Redesigning a nanobody against a Pedobacter DUF3052 protein

The target was a DUF3052 domain-containing protein from Pedobacter psychrophilus, possibly a single domain of it. The site centred on a beta strand, flanked by loops and helices rich in charged residues. The binder was a 120-residue nanobody. All structures and binding effects here were computed, and only experiments could confirm them.

Target sequence: MFMTSLFKKLNYKNSSEILILNAPSSFDSELLEMENITAVLRNTNSLKPIDFILCFAKNQSELDESFIKLNPLLNNDSIFWICYPKKTSKKYQCDFNRDTGFEKIRAAGLDSVRMVSVDDDWSALRFRNVELINR

Starting nanobody: EVQLVESGGGLVQPGGSLRLSCTTSTSSFPRFDMGWYRQAPGKQRELVASIEIDGSTDYADSMKGRFTISRDNARNTVFLEMNNLTTEDTAVYYCNAILFYGPDESDYYWGQGTQVTVSS

Predicted structure:
């Protein structure tokens, strides 16, 4: 089985496990395909850092609460994505945007490096250790 | 690879003015949304101003009326004019560029920053 075209866009590199948090039911078919390739974790109970993390957040509260739990699971250069609703989404309203709302993530020493579209409702924004950006 | 080079920072007295510049070497500049962020010691990096491909601008509320962002596509340069500076404006100022490949796909680039120090 090959990785999905979306996970290729998300820079999945054959890690033995991925952490997917707060995924909507619309993402279920994507994860079913990926379960043939890698272990898909759905909670933050891991005792070790995770190399690939994708977290959905519909609003500021969910983003901040999720990041508190995710931050200890980041290694020096984990592939870390936040998915949030697009302005054009007919299903979701979001109270933060690409420029504002990521203050806790930035305070942890991370900043944005890439945005991709997940589907009609969701954008994904990748964060990376600021010390590795532009090096 | 897109490189962003900031200049124009320095030491200035309260009430003074500075003009920051950020230049790219790539002809893709007209396709960039550009922005200025700043980070004071012990604080989070925050948006100061942004200017989109179409020239639309946005400012953080505390900078409105004092700071002006502009772009010169012929010189691949974005500017930040800062007036009526106070000690609270002391920070490293970072240039940001967002390059769009399509409506929902982009890469983000950051400069290494230029120091602005406001002191008497």
């Amino acid at each position: 089985m090959f990785m999905t075209s979306l996970f290729k866009k998300l820079n999945y590199k054959n890690s033995s496990e991925i952490l997917i948090l707060n995924a909507p039911s619309s993402f279920d078919s994507e994860l079913l395909e990926m379960e043939n390739i890698t272990a898909v974790l759905r909670n933050t109970n891991s005792l070790k850092p995770i190399d690939f993390i994708l977290c959905f957040a519909k609003n500021q509260s969910e983003l901040d609460e999720s990041f508190i739990k995710l931050n200890p699971l980041l290694n020096n250069d984990s592939i870390f994505w936040i998915c949030y609703p697009k302005k054009t989404s007919k299903k979701y309203q979001c109270d933060f945007n690409r420029d504002t709302g990521f203050e806790k993530i930035r305070a942890a020493g991370l900043d944005s490096v890439r945005m991709v579209s997940v589907d009609d409702d969701w954008s994904a924004l990748r964060f990376r250790n600021v010390e590795l950006i532009n090096r | 690879e897109v490189q962003l080079v900031e200049s124009g920072g320095g030491l200035v007295q309260p009430g003074g003015s500075l003009r920051l510049s950020c230049t790219t070497s790539t002809s893709s500049f007209p396709r960039f949304d550009m922005g200025w962020y700043r980070q004071a010691p012990g604080k989070q990096r925050e948006l100061v101003a942004s200017i989109e491909i179409d020239g639309s601008t946005d400012y953080a509320d505390s900078m409105k009326g004092r700071f002006t962002i502009s772009r010169d596509n012929a010189r691949n340069t974005v500017f930040l004019e800062m007036n009526n500076l106070t000690t609270e404006d002391t920070a490293v100022y970072y240039c940001n560029a967002i390059l769009f490949y399509g409506p929902d796909e982009s890469d983000y680039y950051w400069g290494q920053g230029t120091q602005v120090t406001v002191s008497s």

Residues are numbered sequentially along each chain, without an antibody numbering scheme, and every substitution is in the binder. At the start, the binder's CDR3 loop lay along the target strand, with D104, S106 and Y108 making backbone hydrogen bonds to the target's S117, M115 and V113. The binder's framework also took part: Y37 hydrogen-bonded to the target's D99, while R45 and W110 met its D111. Each round modified the current lead, the best design up to that point.

Round 1 was E52->K + S106->A + Y108->L. In CDR2, E52 had grazed the target's R98. In CDR3, S106 had bonded to the backbone of the target's M115, and Y108 had packed against its S112, V113, R114 and L125. The variant was predicted to perform far better than the starting design and became the current lead. A106 and L108 kept the backbone bonds, L108 rested on the target's R98, V113 and R114, and K52 made no lasting contact. Leucine may have fitted more comfortably than tyrosine, although the credit could not be divided among the substitutions.

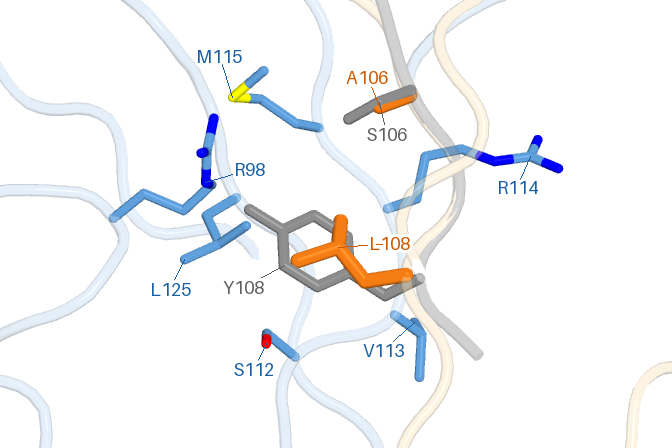
Y108->L and S106->A beside target R98, V113, R114 and M115, with old side chains gray, new ones orange and target residues blue. In every panel, a dashed line is a polar contact in that particular model; the text follows the consensus of the predictions, so the two can differ.

Round 2 tried E105->R + A106->G + L108->Y. E105 had formed a salt bridge with the target's K9, while A106 and L108 had paired with its strand. Together these likely made a far looser binder than the current lead. R105 sat near the target's similarly charged R114, and the binder's Y37 lost hold of the target's D99. Charge repulsion and glycine's flexibility may both have contributed, even though Y108 packed broadly.

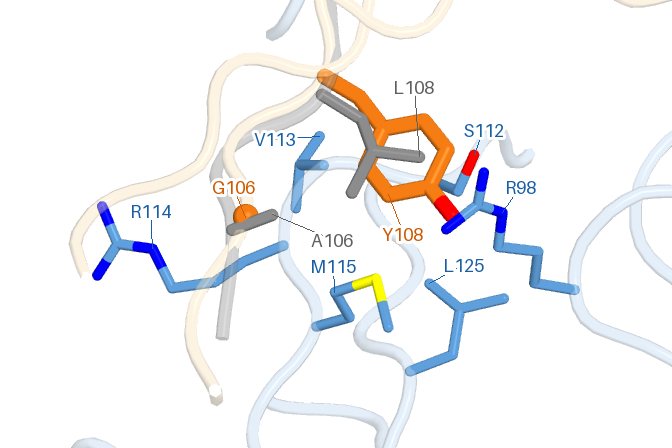
L108->Y and A106->G near target V113, R114, M115 and L125.

Round 3 combined E105->W + L108->Y, replacing the partner of the target's K9 and the leucine against its R98, V113 and R114. Predicted binding fell sharply. The variant could not be placed reliably on the target, so its contacts were unknown. Trading a charge pair for a bulky ring was one plausible cost.

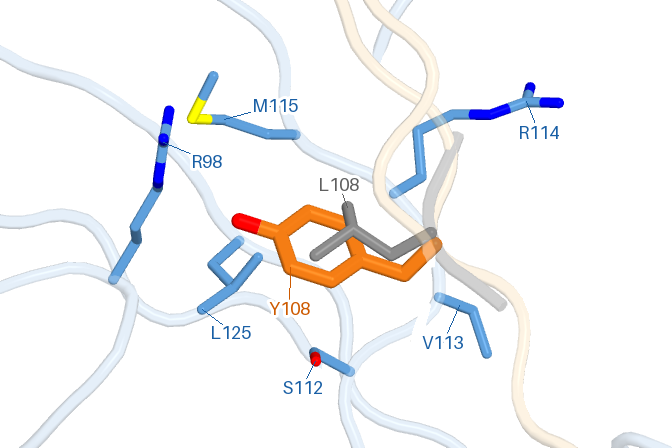
L108->Y shown with target R98, V113, R114 and L125.

Round 4 made D107->Q + L108->N. D107 had formed a salt bridge with the target's R114, which L108 also touched. The variant was predicted to perform far worse than the current lead, again without a dependable binding arrangement. A polar asparagine may have been a poor match for the nonpolar surface that leucine had covered.

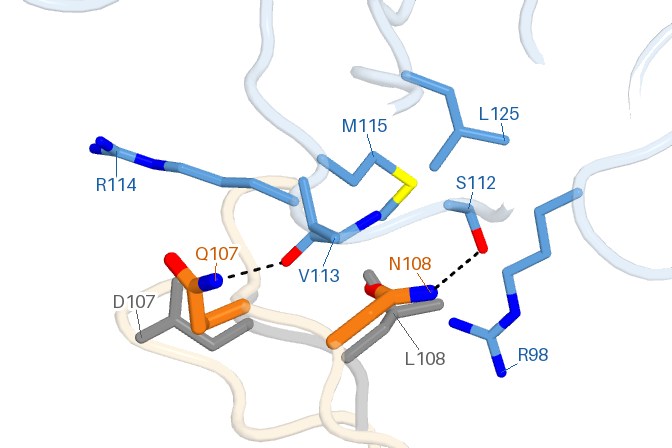
L108->N and D107->Q shown with target R98, V113 and R114.

Round 5 tested P103->R + D104->H + L108->F. P103 had made no regular contact, D104 had engaged the target's K86 and S117, and L108 had lain against its strand. The combination likely made a looser binder than the current lead. R103 found no partner and H104 only brushed the target. F108 spread onto the target's S112, M115 and L125, but the binder's W110 lost a hydrogen bond to that S112. Wider packing may not have repaid the lost polar interactions.

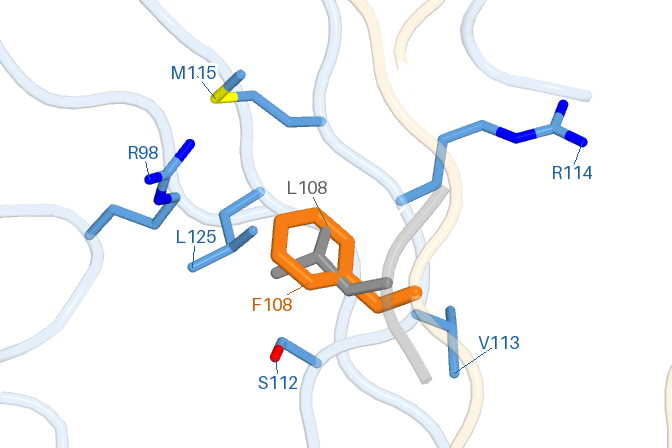
L108->F beside target S112, V113, M115 and L125.

Round 6 introduced I53->T + G102->N, in CDR2 and CDR3 respectively, where neither old residue had consistently touched the target. Predicted binding went up, and this became the current lead. The new residues made no steady contact either, but the binder's E105 gained a hydrogen bond to the backbone of the target's S117 as D104 loosened its grip there. An indirect change in loop shape was possible, though the contacts did not explain the gain.

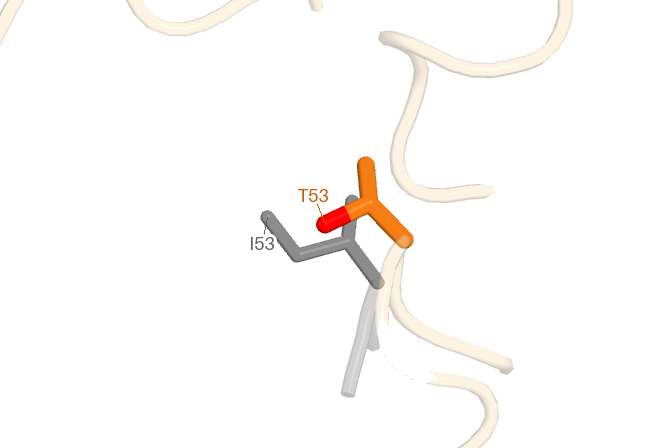
I53->T, with no target residue close enough to be drawn.

Round 7 paired D104->E + L108->Y. D104 now only skimmed the target's K86 and strand, while L108 packed on its V113 and R114. The variant was predicted to perform far worse than the current lead. Yet E104 bonded to the target's K86 and S117, and Y108 reached its L125, although the binder's R45 lost a hydrogen bond to the target's E103. The local contacts did not account for the drop, but tyrosine at 108 had again accompanied a poor result.

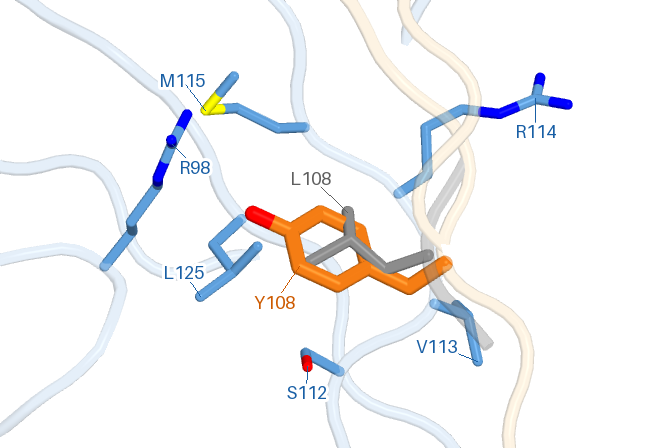
L108->Y near target V113, R114 and L125.

Round 8 was F100->L + D107->E. F100 had lightly touched the target's R98 and M115, and D107 had paired with its R114. These likely made a much looser binder than the current lead. E107 kept the salt bridge, but L100 lost touch with the target and the binder's E105 lost its bond to the target's S117. Preserving charge was not enough, perhaps because the loop's fit had shifted.

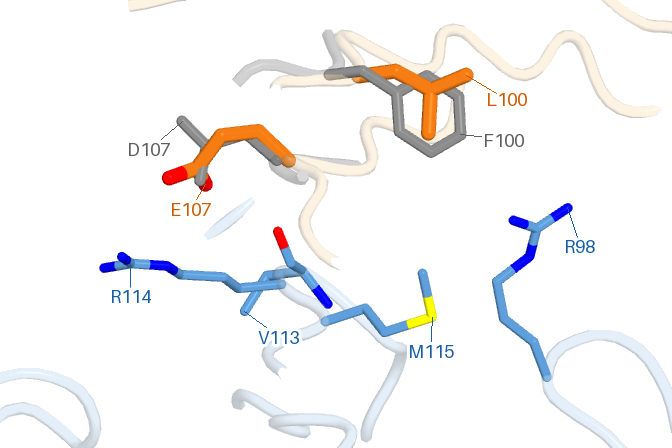
D107->E and F100->L with target R98, R114 and M115.

Round 9 tried A106->L + L108->S. Both old residues had bonded to the target strand's backbone, and L108 had also packed on its V113 and R114. Predicted binding dropped steeply. The backbone bonds survived and L106 gained packing on the target's R98 and M115, but S108 no longer reached its R114. Serine probably covered too little surface, though L106 could not be cleared of blame.

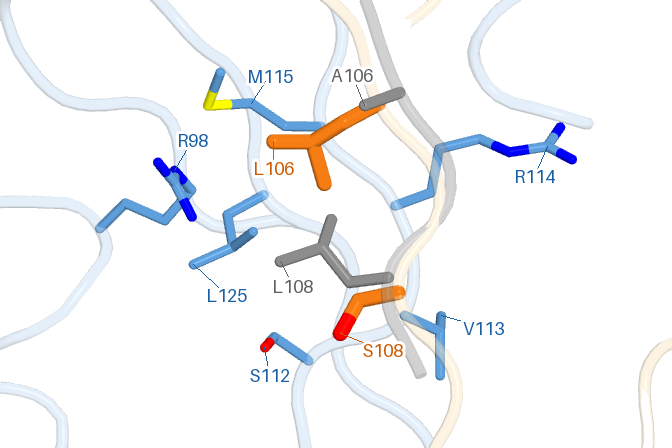
L108->S and A106->L beside target R98, V113, R114 and M115.

Round 10 combined K52->A + L108->M. K52 had no steady partner, whereas L108 sat on the target's V113 and R114. The variant was predicted to perform far worse than the current lead. A52 stayed out of contact, and M108 packed on the target's R98, S112, V113 and L125 but left R114. The binder's E105 also lost its bond to the target's S117. Leucine's branched shape may have mattered as well as its hydrophobicity.

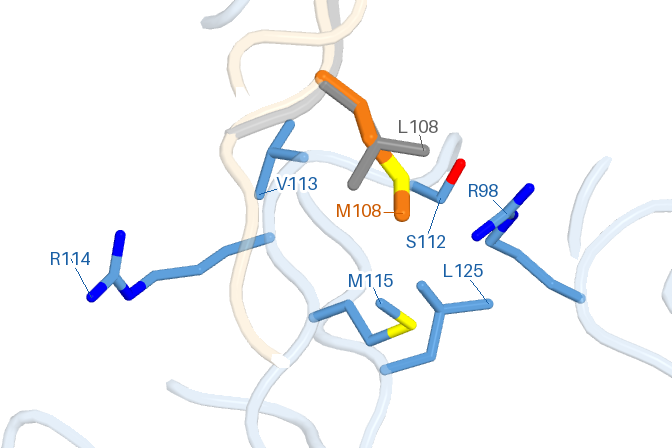
L108->M among target R98, S112, V113, R114 and L125.

Round 11 made E105->D + A106->R + D107->E. The old residues had engaged the target's K9, M115 backbone and R114, respectively. The changes likely made a looser binder than the current lead. The shorter D105 switched its salt bridge to the target's R114, which E107 now barely reached. The binder's new R106 packed on the target's M115 but approached its positively charged R98. Repulsion and the lost link to K9 were both plausible costs.

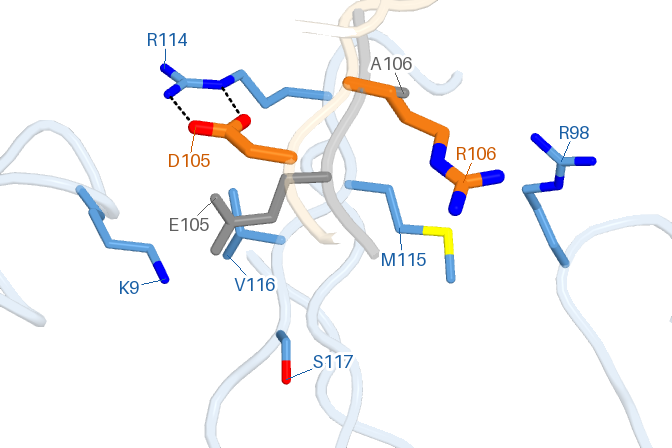
E105->D and A106->R with target K9, R98, R114 and M115.

Round 12 tested F100->R + D107->H + L108->D. F100 had brushed the target's R98 and M115, while D107 and L108 had both contacted its R114. Predicted binding fell heavily, and no trustworthy complex emerged. An arginine near the target's R98 and a charge on leucine's nonpolar resting place could each have been unfavorable.

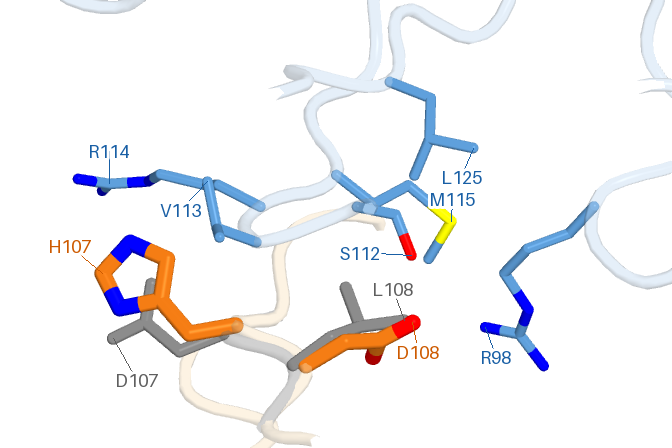
D107->H and L108->D near target V113 and R114, with the variant laid onto the earlier design's pose.

Round 13 introduced I98->N + F100->V + D107->P. The binder's I98 and F100 had both skimmed the target's R98, and D107 had held its R114. The variant was predicted to perform far worse than the current lead, and its position on the target was uncertain. Proline, which restricts the backbone and lacks an amide hydrogen, may have distorted the pairing strand.

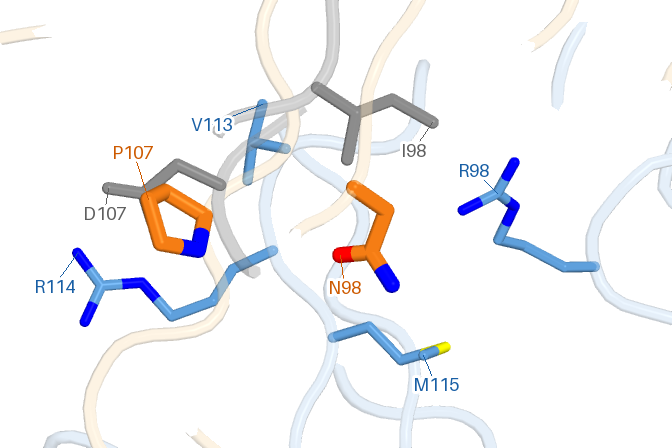
D107->P and I98->N shown with target R98, V113 and R114.

Round 14 was K52->A + F100->Y + Y101->L. Of the old residues, only F100 had touched the target, lightly, at R98 and M115. The result was likely neither a tighter nor a looser binder, so the current lead stayed. Y100 hydrogen-bonded to the target's R98 and L101 grazed its R114, while the binder's E105 lost its bond to the target's S117. Gains and losses may have cancelled. Alanine at 52 appeared tolerable here, which cast more suspicion on M108 in round 10.

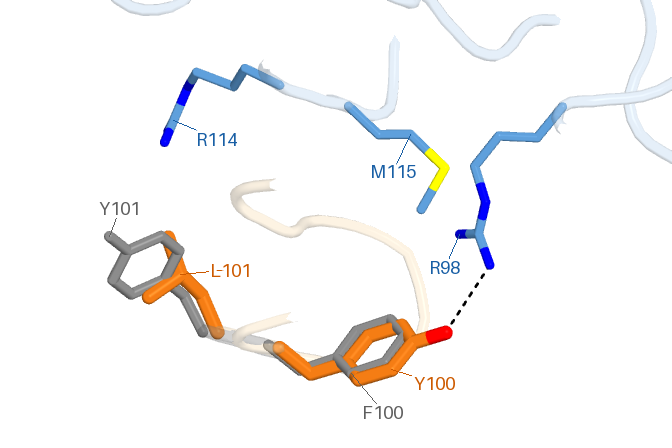
F100->Y and Y101->L beside target R98, R114 and M115.

Round 15 paired I98->V + L108->A. I98 had just reached the target's R98, and L108 had packed on its V113 and R114. Predicted binding went down by a wide margin. V98 fell out of contact, A108 touched only V113, and the binder's Y37 and R45 lost hydrogen bonds to the target's D99 and E103. Trimming these side chains may have unsettled the neighboring framework contacts.

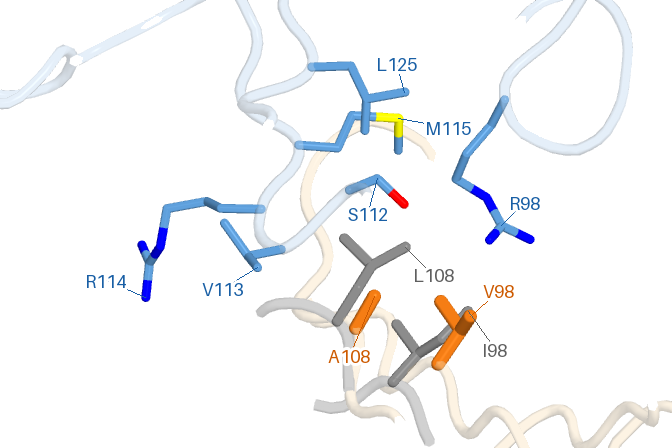
L108->A and I98->V near target R98, V113 and R114.

Round 16 tried D104->N + A106->Y + D107->Q. D104 had skimmed the target, A106 had offered only its backbone bond to the target's M115, and D107 had paired with its R114. The variant was predicted to perform better than the current lead and replaced it. Y106 kept the backbone bond, packed on the target's R98 and M115, and hydrogen-bonded to R98. Q107 exchanged the salt bridge for a bond to the target's V113 backbone, while N104 remained peripheral. The binder's V2, Y109 and W110 gained contacts with the target's N134. Tyrosine's ring and hydroxyl plausibly suited the arginine, though no substitution was tested alone. Q107's presence here also made N108 the likelier problem in round 4.

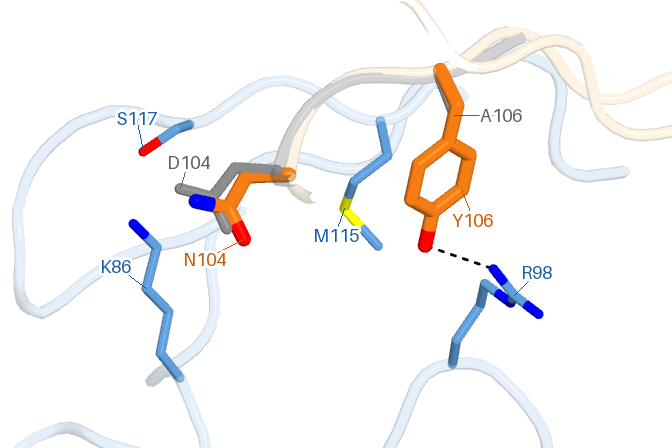
A106->Y and D104->N with target K86, R98, M115 and S117.

This was the best design overall, predicted to bind far better than the start, with a confidently modelled interface. It carried E52->K + I53->T + G102->N + D104->N + S106->Y + D107->Q + Y108->L.

Final nanobody: EVQLVESGGGLVQPGGSLRLSCTTSTSSFPRFDMGWYRQAPGKQRELVASIKTDGSTDYADSMKGRFTISRDNARNTVFLEMNNLTTEDTAVYYCNAILFYNPNEYQLYWGQGTQVTVSS

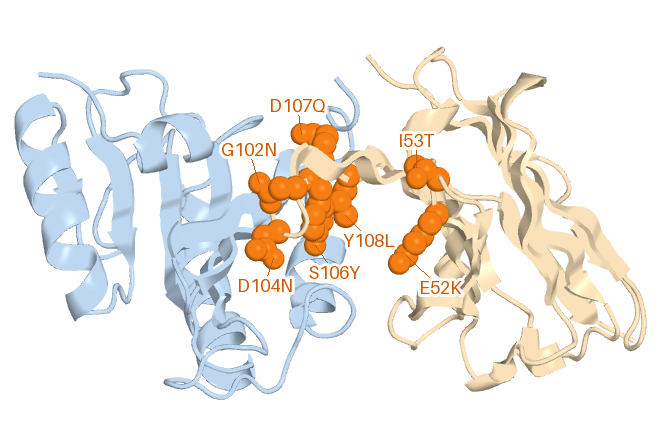
The whole final complex, with the target pale blue, the binder pale orange and side chains that differ from the start as orange spheres.

The predictions favored a CDR3 that paired with the target strand, through backbone bonds from binder positions 106 and 108 to the target's M115 and V113. They favored leucine at 108, since every variant replacing it lost ground, whether the newcomer was aromatic, small, polar or methionine, though always alongside other changes. They also favored glutamate at 105, reaching the target's K9 and S117, and tyrosine at 106 against its R98 and M115. Position 107 could give up its charge for glutamine, at least in that company. Around this core, the binder's Y37, Q39, R45 and W110 engaged the target's D99, E103, D111 and S112, respectively, and were never varied.

The predictions argued against positive charge at binder positions 105 and 106, near the target's arginines, and against proline within the pairing strand. Extra contacts alone did not reliably improve predicted binding, and the best design combined a compact leucine at 108 with an aromatic side chain at 106.